An arginine near the C-terminal end of the target offers a positive charge and hydrogen bond donors at the rim of a largely hydrophobic site. The target is bacterial carbamoyl-phosphate synthase (glutamine-hydrolyzing), possibly a single domain of it, and the binder is a 64-residue miniprotein. Every effect described here rests on how a model rates a predicted interface, so structures and outcomes alike are computed, not measured.

Target sequence: MLGICLGHQVVARAFGARTFKLKFGHRGANHPVKDLHTGRVFITSQNHGYAVDPDGLHGGIQVSQVHLNDGTVEGLWHQELPVLTIQYHSEASPGPLDNVYIFDRFLEMVKAHREAR

Starting binder: DFRRMVLRIARYLLRKLFPDLSERRIRRVLRRIRRAADDDSIVLVVRDDGFGYIDPSGRTVILV

Computed backbone of the complex, before any changes:
Amino acid sequence: MLGICLGHQVVARAFGARTFKLKFGHRGANHPVKDLHTGRVFITSQNHGYAVDPDGLHGGIQVSQVHLNDGTVEGLWHQELPVLTIQYHSEASPGPLDNVYIFDRFLEMVKAHREAR
Amino acid sequence: DFRRMVLRIARYLLRKLFPDLSERRIRRVLRRIRRAADDDSIVLVVRDDGFGYIDPSGRTVILV
């Protein structure tokens, strides 16, 4: 599963999380996101008023990406299942291979899951 | 722009998962995904040999 934008929140709720309202929302093109697995930071576009509250997450899902400015959840990752989510829109700039590796990670998770069966 | 991003991601995944899929079949799958990517929400799924999405009712729709 790959949940994108509001699809990230759908997947989060399936794993026991709730959402909460951001005071001002995340809107615009300059939202820095940190990948906790690599420590890499990349700039995203966002347009949402609610964020995932990670309290209540269960079933092997974990926070894998956070908003650098306020620490809110920007992505989830599953330890065993090929489940990954992103809250943000990838930048559509000419050089942003910065976060393409996130989708390669998803593909690797799919391959690993298939091989484990 | 949400749909544009989703279609780039989906094309990337399709090419990696189904390297022998014709461009015509890829465009057909992407048209279906474009229609499904409504209200800034999509959940793409990869199952055994299939690729698709989860619809608003929670059903899995396999496109390949």

At the start, the binder's first strand and the loop before it pair with the target's backbone at L2, I4 and L6. The binder's first helix lies across target I4, H89, F103 and L107, and the loop after the strand reaches that arginine, R114. Each variant is made from the best design so far, called the parent, and compared with it.

## Variant 1: D40E+V43I

What happens when two side chains along the binder's pairing segment each grow by one carbon? D40E+V43I is predicted to improve binding. Binder E40 keeps the backbone hydrogen bond to target L6, while I43 retains the valine's contacts with target M1, G7 and V11 and adds V10. Fuller coverage of this nonpolar patch is a plausible reason, although the two mutations are not tested separately. Both are carried forward.

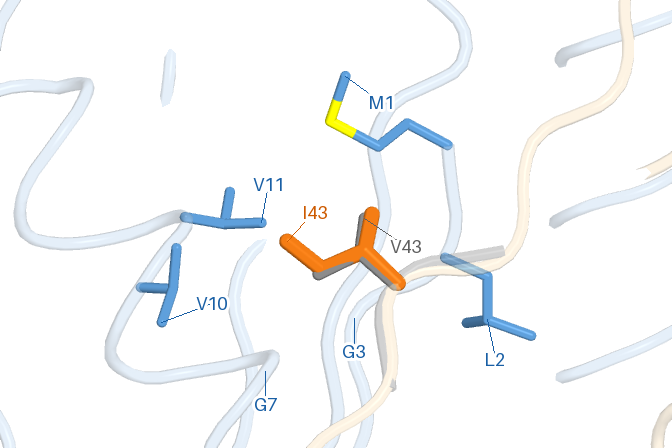
V43I beside target M1, G7, V10 and V11, with the old side chain in gray, the new one in orange and the target's residues in blue. In every panel, a dashed line is a polar contact in that particular model; the text goes by what most predictions agree on, which may be fewer bonds.

## Variant 2: V46T

How does a hydroxyl fare in the loop after the strand? V46T is predicted to weaken binding. Binder V46 rests against target F106 and V110, whereas threonine reaches only V110. The backbone hydrogen bond from binder R47 to target R114 also disappears, as does the contact of binder I54 with target M1. In this setting, the hydroxyl seems to cost packing without finding a partner. The parent stays.

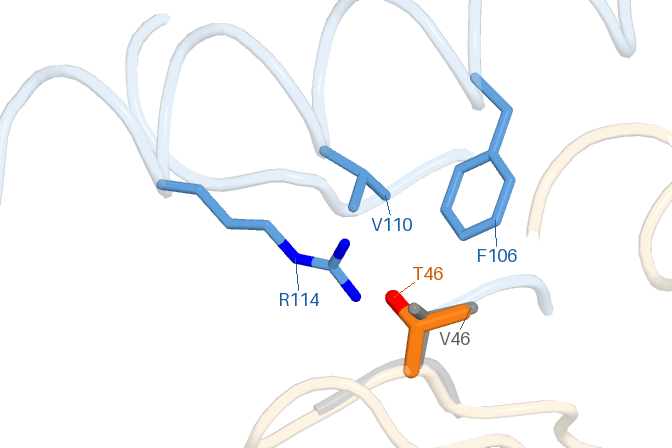
V46T with target F106, V110 and R114.

## Variant 3: E40G

Does a residue that bonds through its backbone need a side chain? E40G is predicted to be strongly deleterious. The binder's loop still makes its backbone hydrogen bond to target L6, so the contacts do not explain the loss. Glycine's flexibility may loosen the entry to the strand. E40 is kept.

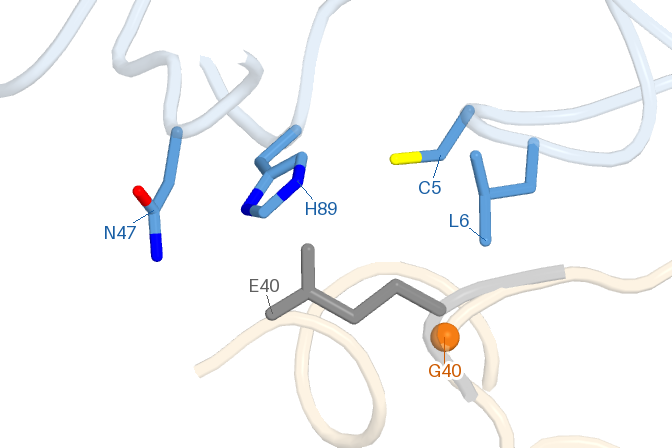
E40G near target C5, L6, N47 and H89.

## Variant 4: I42M

What does a longer, unbranched side chain do in the first strand? I42M is predicted to strengthen binding. Like isoleucine, methionine lies against target I4 and pairs with its backbone. Farther away, binder D49 gains a salt bridge to target R114, while binder R47 loses its backbone bond to that arginine. The flexible methionine may let the binder settle differently, but the local contacts offer no explanation. This variant becomes the parent.

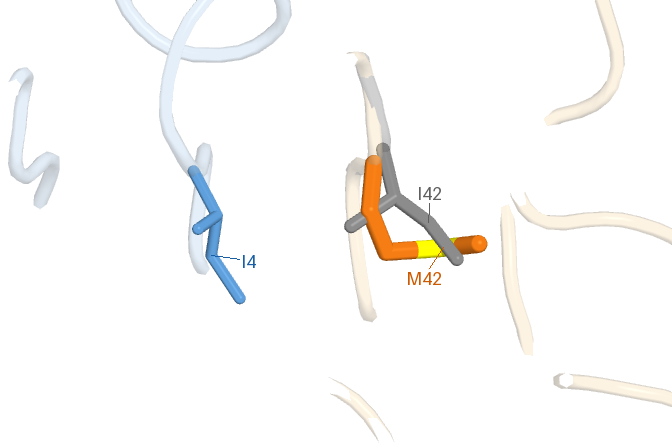
I42M next to target I4.

## Variant 5: V46T with M42 present

Does threonine at position 46 behave differently in the new parent? Here V46T is predicted to impair binding severely. The parent's valine contacts target F106 and V110, but the variant cannot be placed reliably on the target, so there are no new contacts to compare. The larger penalty suggests that this mutation's effect depends on the surrounding sequence. It is not adopted.

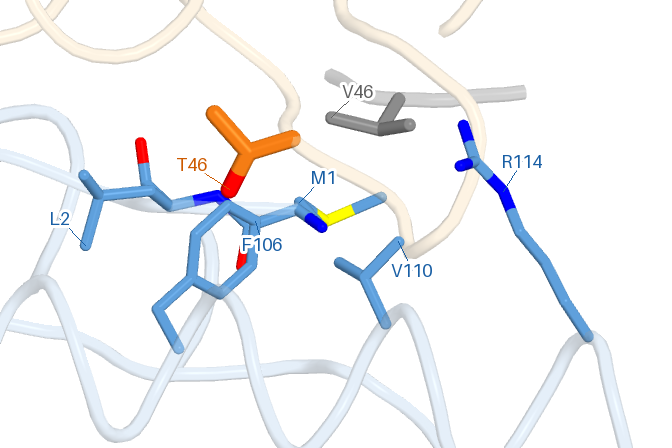
V46T laid onto the parent's pose, with target M1, F106, V110 and R114.

## Variant 6: Y12K

Can lysine stand in for the tyrosine of the first helix? The predicted effect of Y12K is strongly negative. Binder Y12 sits against target V100, F103 and D104 and hydrogen bonds to D104, while the lysine variant has no dependable binding geometry. Lysine could in principle pair with the aspartate, but it probably cannot replace the ring's broad packing surface. The parent keeps Y12.

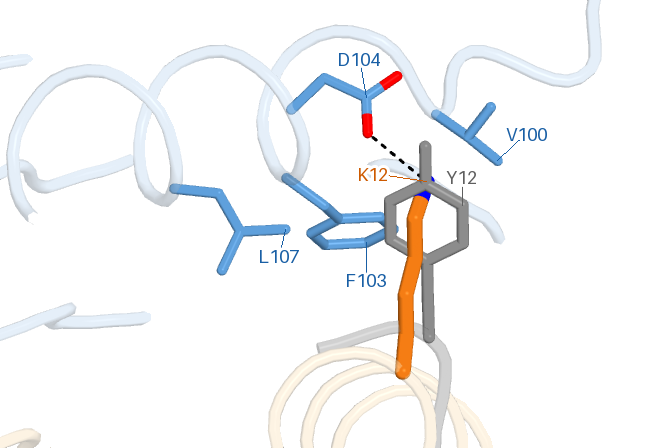
Y12K with target V100, F103, D104 and L107.

## Variant 7: V45D+V46T

What if threonine 46 arrives with an aspartate beside it? V45D+V46T is predicted to boost binding. Binder position 45, at the end of the strand, only grazes target M1 as either residue. T46 now keeps the valine's contacts with target F106 and V110, hydrogen bonds to the backbone of target M1, and uses its own backbone to bond to target R114. Elsewhere, binder E40 gains a hydrogen bond to target H89, and binder Y12 and D49 gain packing against target L107 and R114, respectively. Binder D48 loses a salt bridge to target R117.

Since V46T alone is strongly unfavorable in this same parent, D45 appears to change how the threonine fits, perhaps by shifting the loop. V45D alone is untested. The pair is carried forward.

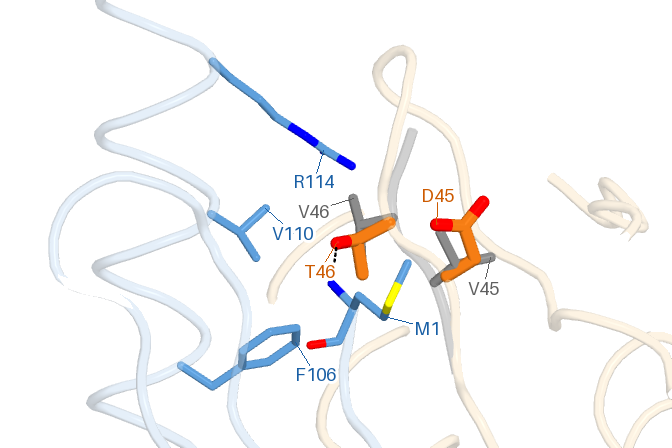
V45D+V46T with target M1, F106, V110 and R114.

## Variant 8: I43F

How does an aromatic ring suit strand position 43? I43F is predicted to diminish binding sharply. Phenylalanine still touches target M1, G7 and V10 but loses V11. Binder M42 also stops packing against target I4, and the bond from binder E40 to target H89 is lost. The ring may be too bulky for this patch and so displace the strand. I43 stays.

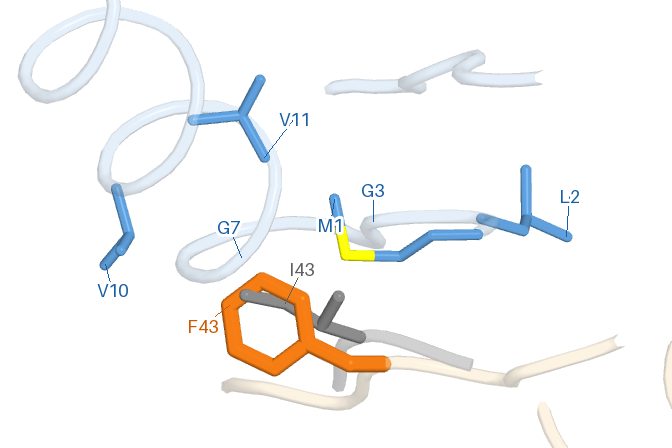
I43F among target M1, G7, V10 and V11.

## Variant 9: L17M+D49E

What comes of two conservative swaps, one in the helix and one in a loop? L17M+D49E is predicted to be highly deleterious. In the parent, binder L17 contacts target L107, and binder D49 forms salt bridges with target R114 and R117. The variant's placement is too uncertain to read. Both sites may be sensitive to side-chain length or shape, but neither mutation can be singled out, and neither is kept.

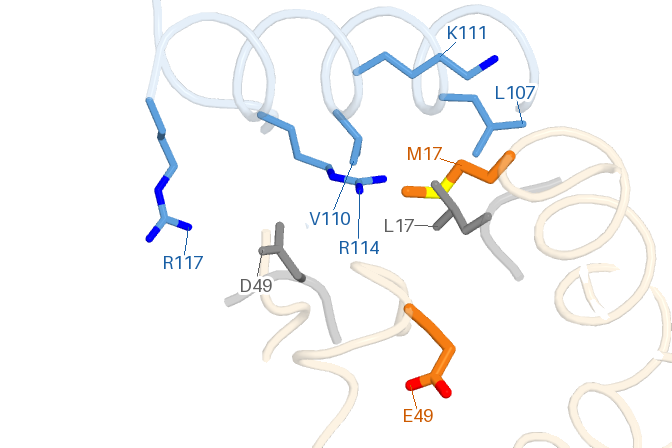
L17M+D49E with target L107, V110, K111, R114 and R117.

## Variant 10: Y12E

How does an acidic residue fare at helix position 12? Y12E is predicted to weaken binding greatly. The parent's tyrosine covers target V100, F103, D104 and L107, and no trustworthy complex emerges with glutamate. Repulsion from target D104 may contribute, but because lysine also fares badly, loss of the ring and its hydroxyl is the likelier common cause. Y12 remains.

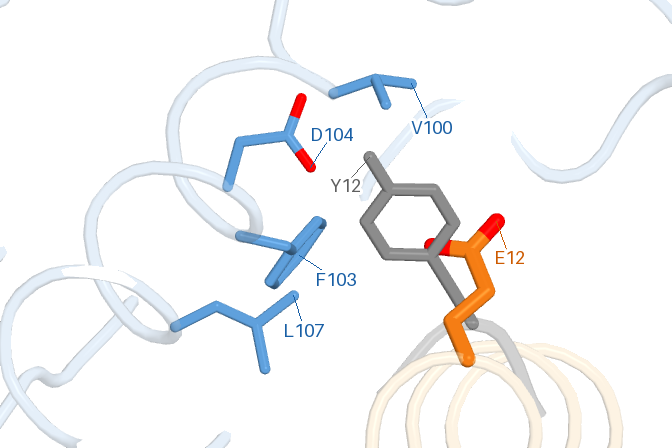
Y12E beside target V100, F103, D104 and L107.

## Variant 11: T46M

What happens with a longer, nonpolar residue at loop position 46? The predicted effect of T46M is negative. Methionine preserves the packing against target F106 and V110 and the backbone bond to target R114, but it has no hydroxyl to bond with target M1. The links from binder E40 to target H89 and from binder D49 to target R117 also go. Threonine's hydrogen bond may help seat the strand in this parent, which stays unchanged.

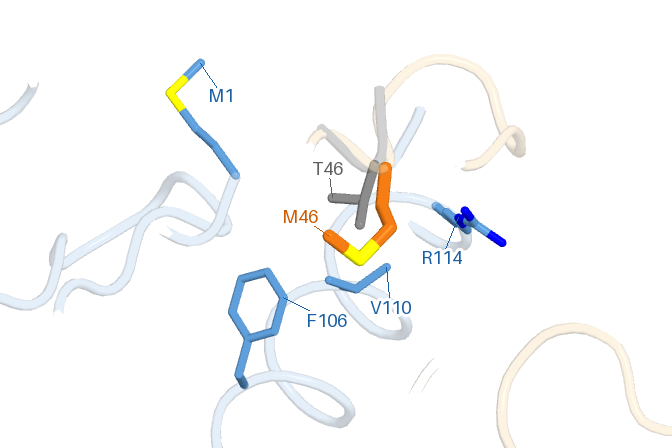
T46M with target M1, F106, V110 and R114.

## Variant 12: L7V

Does a smaller side chain at helix position 7 matter? L7V is predicted to be neutral. Neither residue makes a lasting contact with the target. Binder R8 gains a salt bridge to target E91, and binder I54 loses touch with target M1, with no clear net effect. The parent is retained.

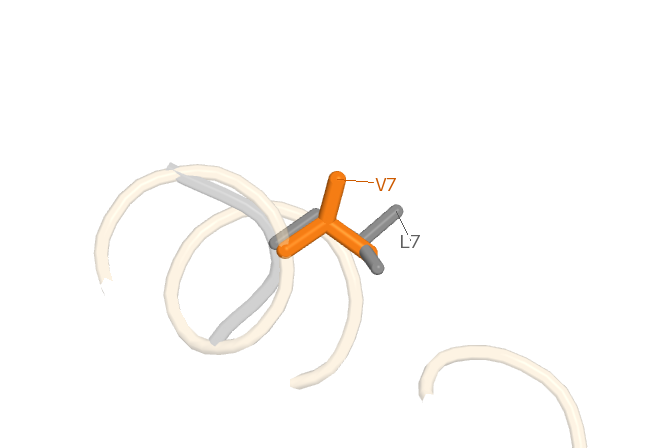
L7V, with no target residue close enough to draw.

## Variant 13: R4E+L14I

What follows from a charge reversal and a change in branching in the first helix? R4E+L14I is predicted to leave binding about the same. Neither binder position engages the target consistently before or after, which probably explains the tolerance. The pair is not carried forward.

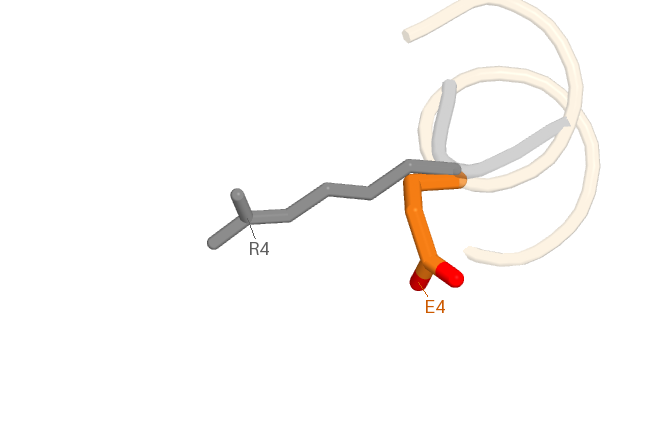
R4E, with no target residue within drawing range.

## Variant 14: R4E+L7V

How do the mutations at helix positions 4 and 7 behave together? The predicted effect of R4E+L7V is neutral. Old and new side chains alike lack a stable partner on the target, and the combination shows no sign of cooperation. The parent stands.

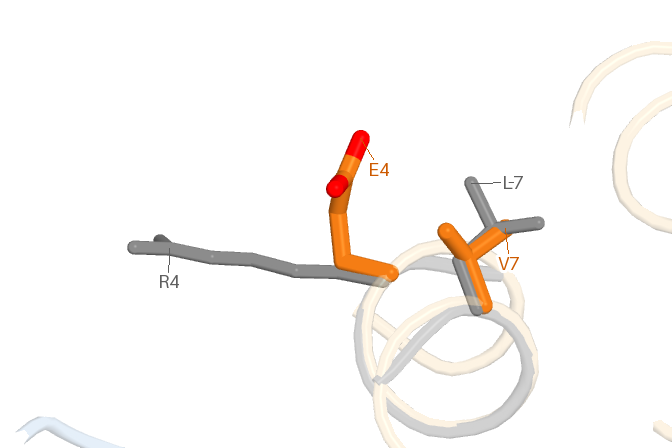
R4E+L7V, with no target residue near enough to show.

## Variant 15: R8M+G50E

What if the helix loses a charge while the loop gains one? R8M+G50E is predicted to impair binding substantially. Binder R8 brushes target A92 and S93, whereas methionine brushes P94 and G95. Binder position 50 keeps its backbone bond to target R114. These small differences do not account for the loss. The loop may need a conformation that favors glycine, but R8M could also be responsible. Both mutations are dropped.

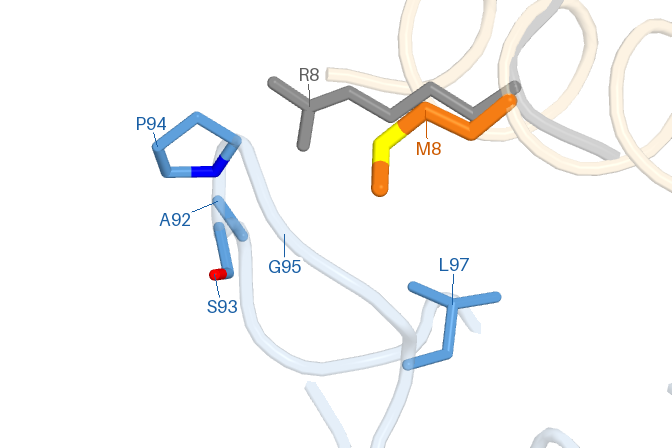
R8M near target A92, S93, P94, G95 and L97.

## Variant 16: F2H+L44I

How does the interface respond to changing two neighbors of target I4? F2H+L44I is predicted to diminish binding. In the binder's helix, F2 contacts target I4, C5 and H89, while histidine retains only C5. In the strand, I44 keeps the backbone pairing and packing with target L2 but loses I4. Binder E40 also loses its bond to target H89. Poorer burial of target I4 is a reasonable explanation, to which either mutation could contribute. The parent is kept.

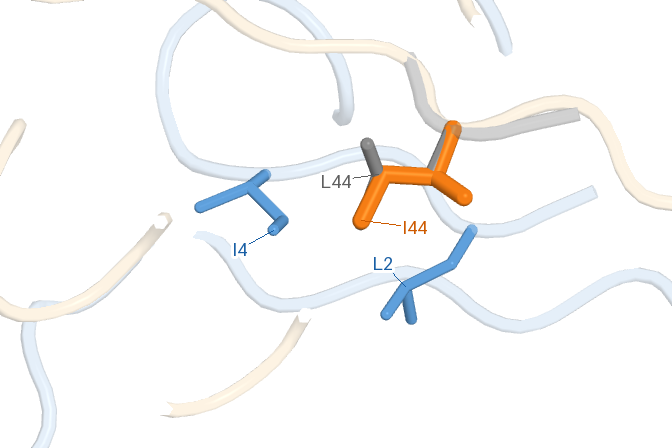
L44I beside target L2 and I4.

## Variant 17: D38G

What does glycine do earlier in the loop leading to the strand? D38G is predicted to have essentially no effect on binding. Unlike binder position 40, position 38 has no persistent target contact with either residue, so flexibility may matter less here. D38 stays.

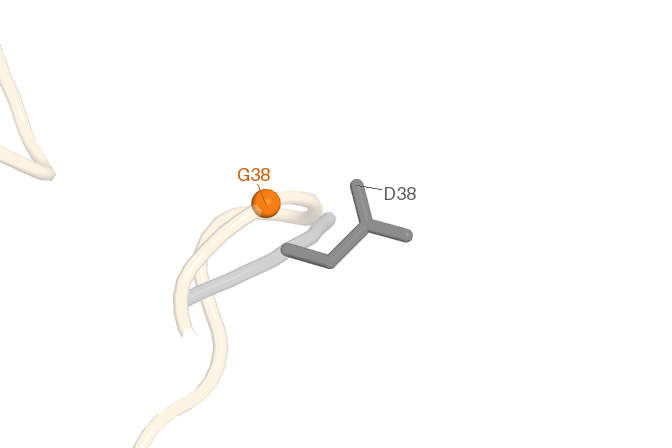
D38G, with no target residue close enough to appear.

## Variant 18: E40I+G50L

How do hydrophobic residues suit the loops at either end of the strand? The predicted effect of E40I+G50L is strongly negative. In the parent, binder E40 hydrogen bonds to target L6 and H89, and the backbone of binder G50 bonds to target R114. The model finds no convincing arrangement for the variant. Isoleucine cannot make glutamate's side-chain bond, and leucine may strain a turn suited to glycine, but their effects cannot be separated. Neither is adopted.

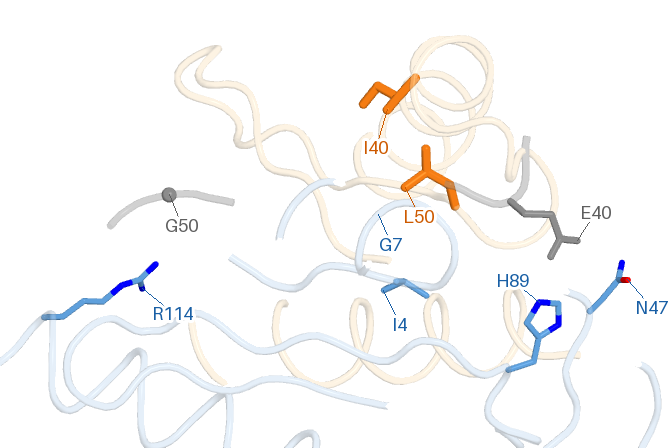
E40I+G50L laid onto the parent's pose, with target I4, G7, N47, H89 and R114.

## Variant 19: R4E

What does the charge reversal at helix position 4 do alone? R4E is predicted to be neutral, as are both pairs that contain it. Neither arginine nor glutamate holds a contact with the target, and the loss of binder I54's contact with target M1 has little apparent consequence. The parent is unchanged.

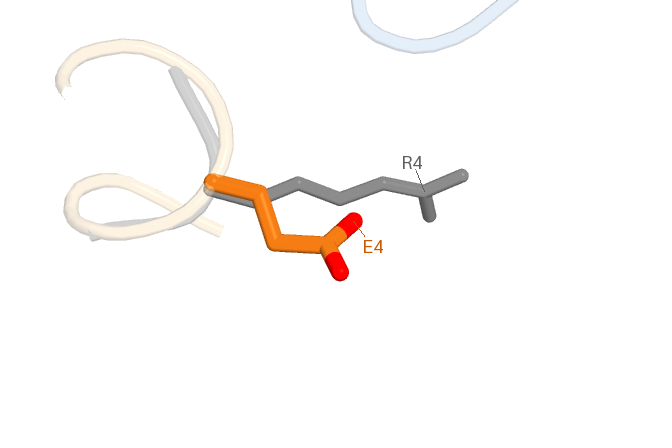
R4E in close-up, with no target residue near enough to include.

## The best design and what the target favors

The best design is variant 7, which carries D40E+I42M+V43I+V45D+V46T relative to the start. Together these mutations are predicted to strengthen binding greatly, and the interface is modelled with confidence.

Final binder: DFRRMVLRIARYLLRKLFPDLSERRIRRVLRRIRRAADDESMILDTRDDGFGYIDPSGRTVILV

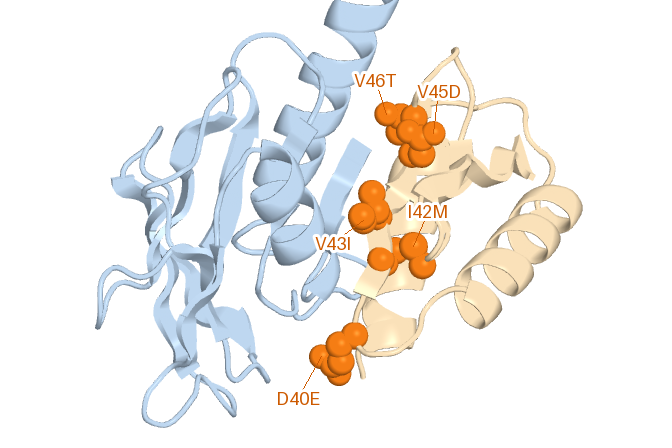
The whole final complex, with the target in pale blue, the binder in pale orange and the side chains that differ from the start as orange spheres.

The predictions favor a binder whose backbone at positions 40, 42 and 44 pairs with target L6, I4 and L2, supported by nonpolar side chains of suitable shape. Methionine is preferred to isoleucine at binder position 42, isoleucine at 43 spans target V10 and V11, and binder F2 and L44 together cover target I4. Along the helix, the predictions favor tyrosine at 12, which packs against target F103 and its neighbors and bonds to target D104. Binder I9, L13 and L17 extend that hydrophobic face.

At the ends of the strand, the favored contacts are polar. Binder E40 reaches target H89, and binder D49 pairs with target R114 and R117. Binder T46 combines packing with a hydrogen bond to target M1, but is favored only alongside D45.

The changes to avoid in the binder are a charged residue at 12, glycine at 40, phenylalanine at 43 and methionine at 46. Positions 2, 8, 17, 44, 49 and 50 also call for caution, although the evidence there comes only from paired mutations. Positions 4, 7, 14 and 38 make no steady contact with the target and tolerate the substitutions tried, with no predicted gain in binding.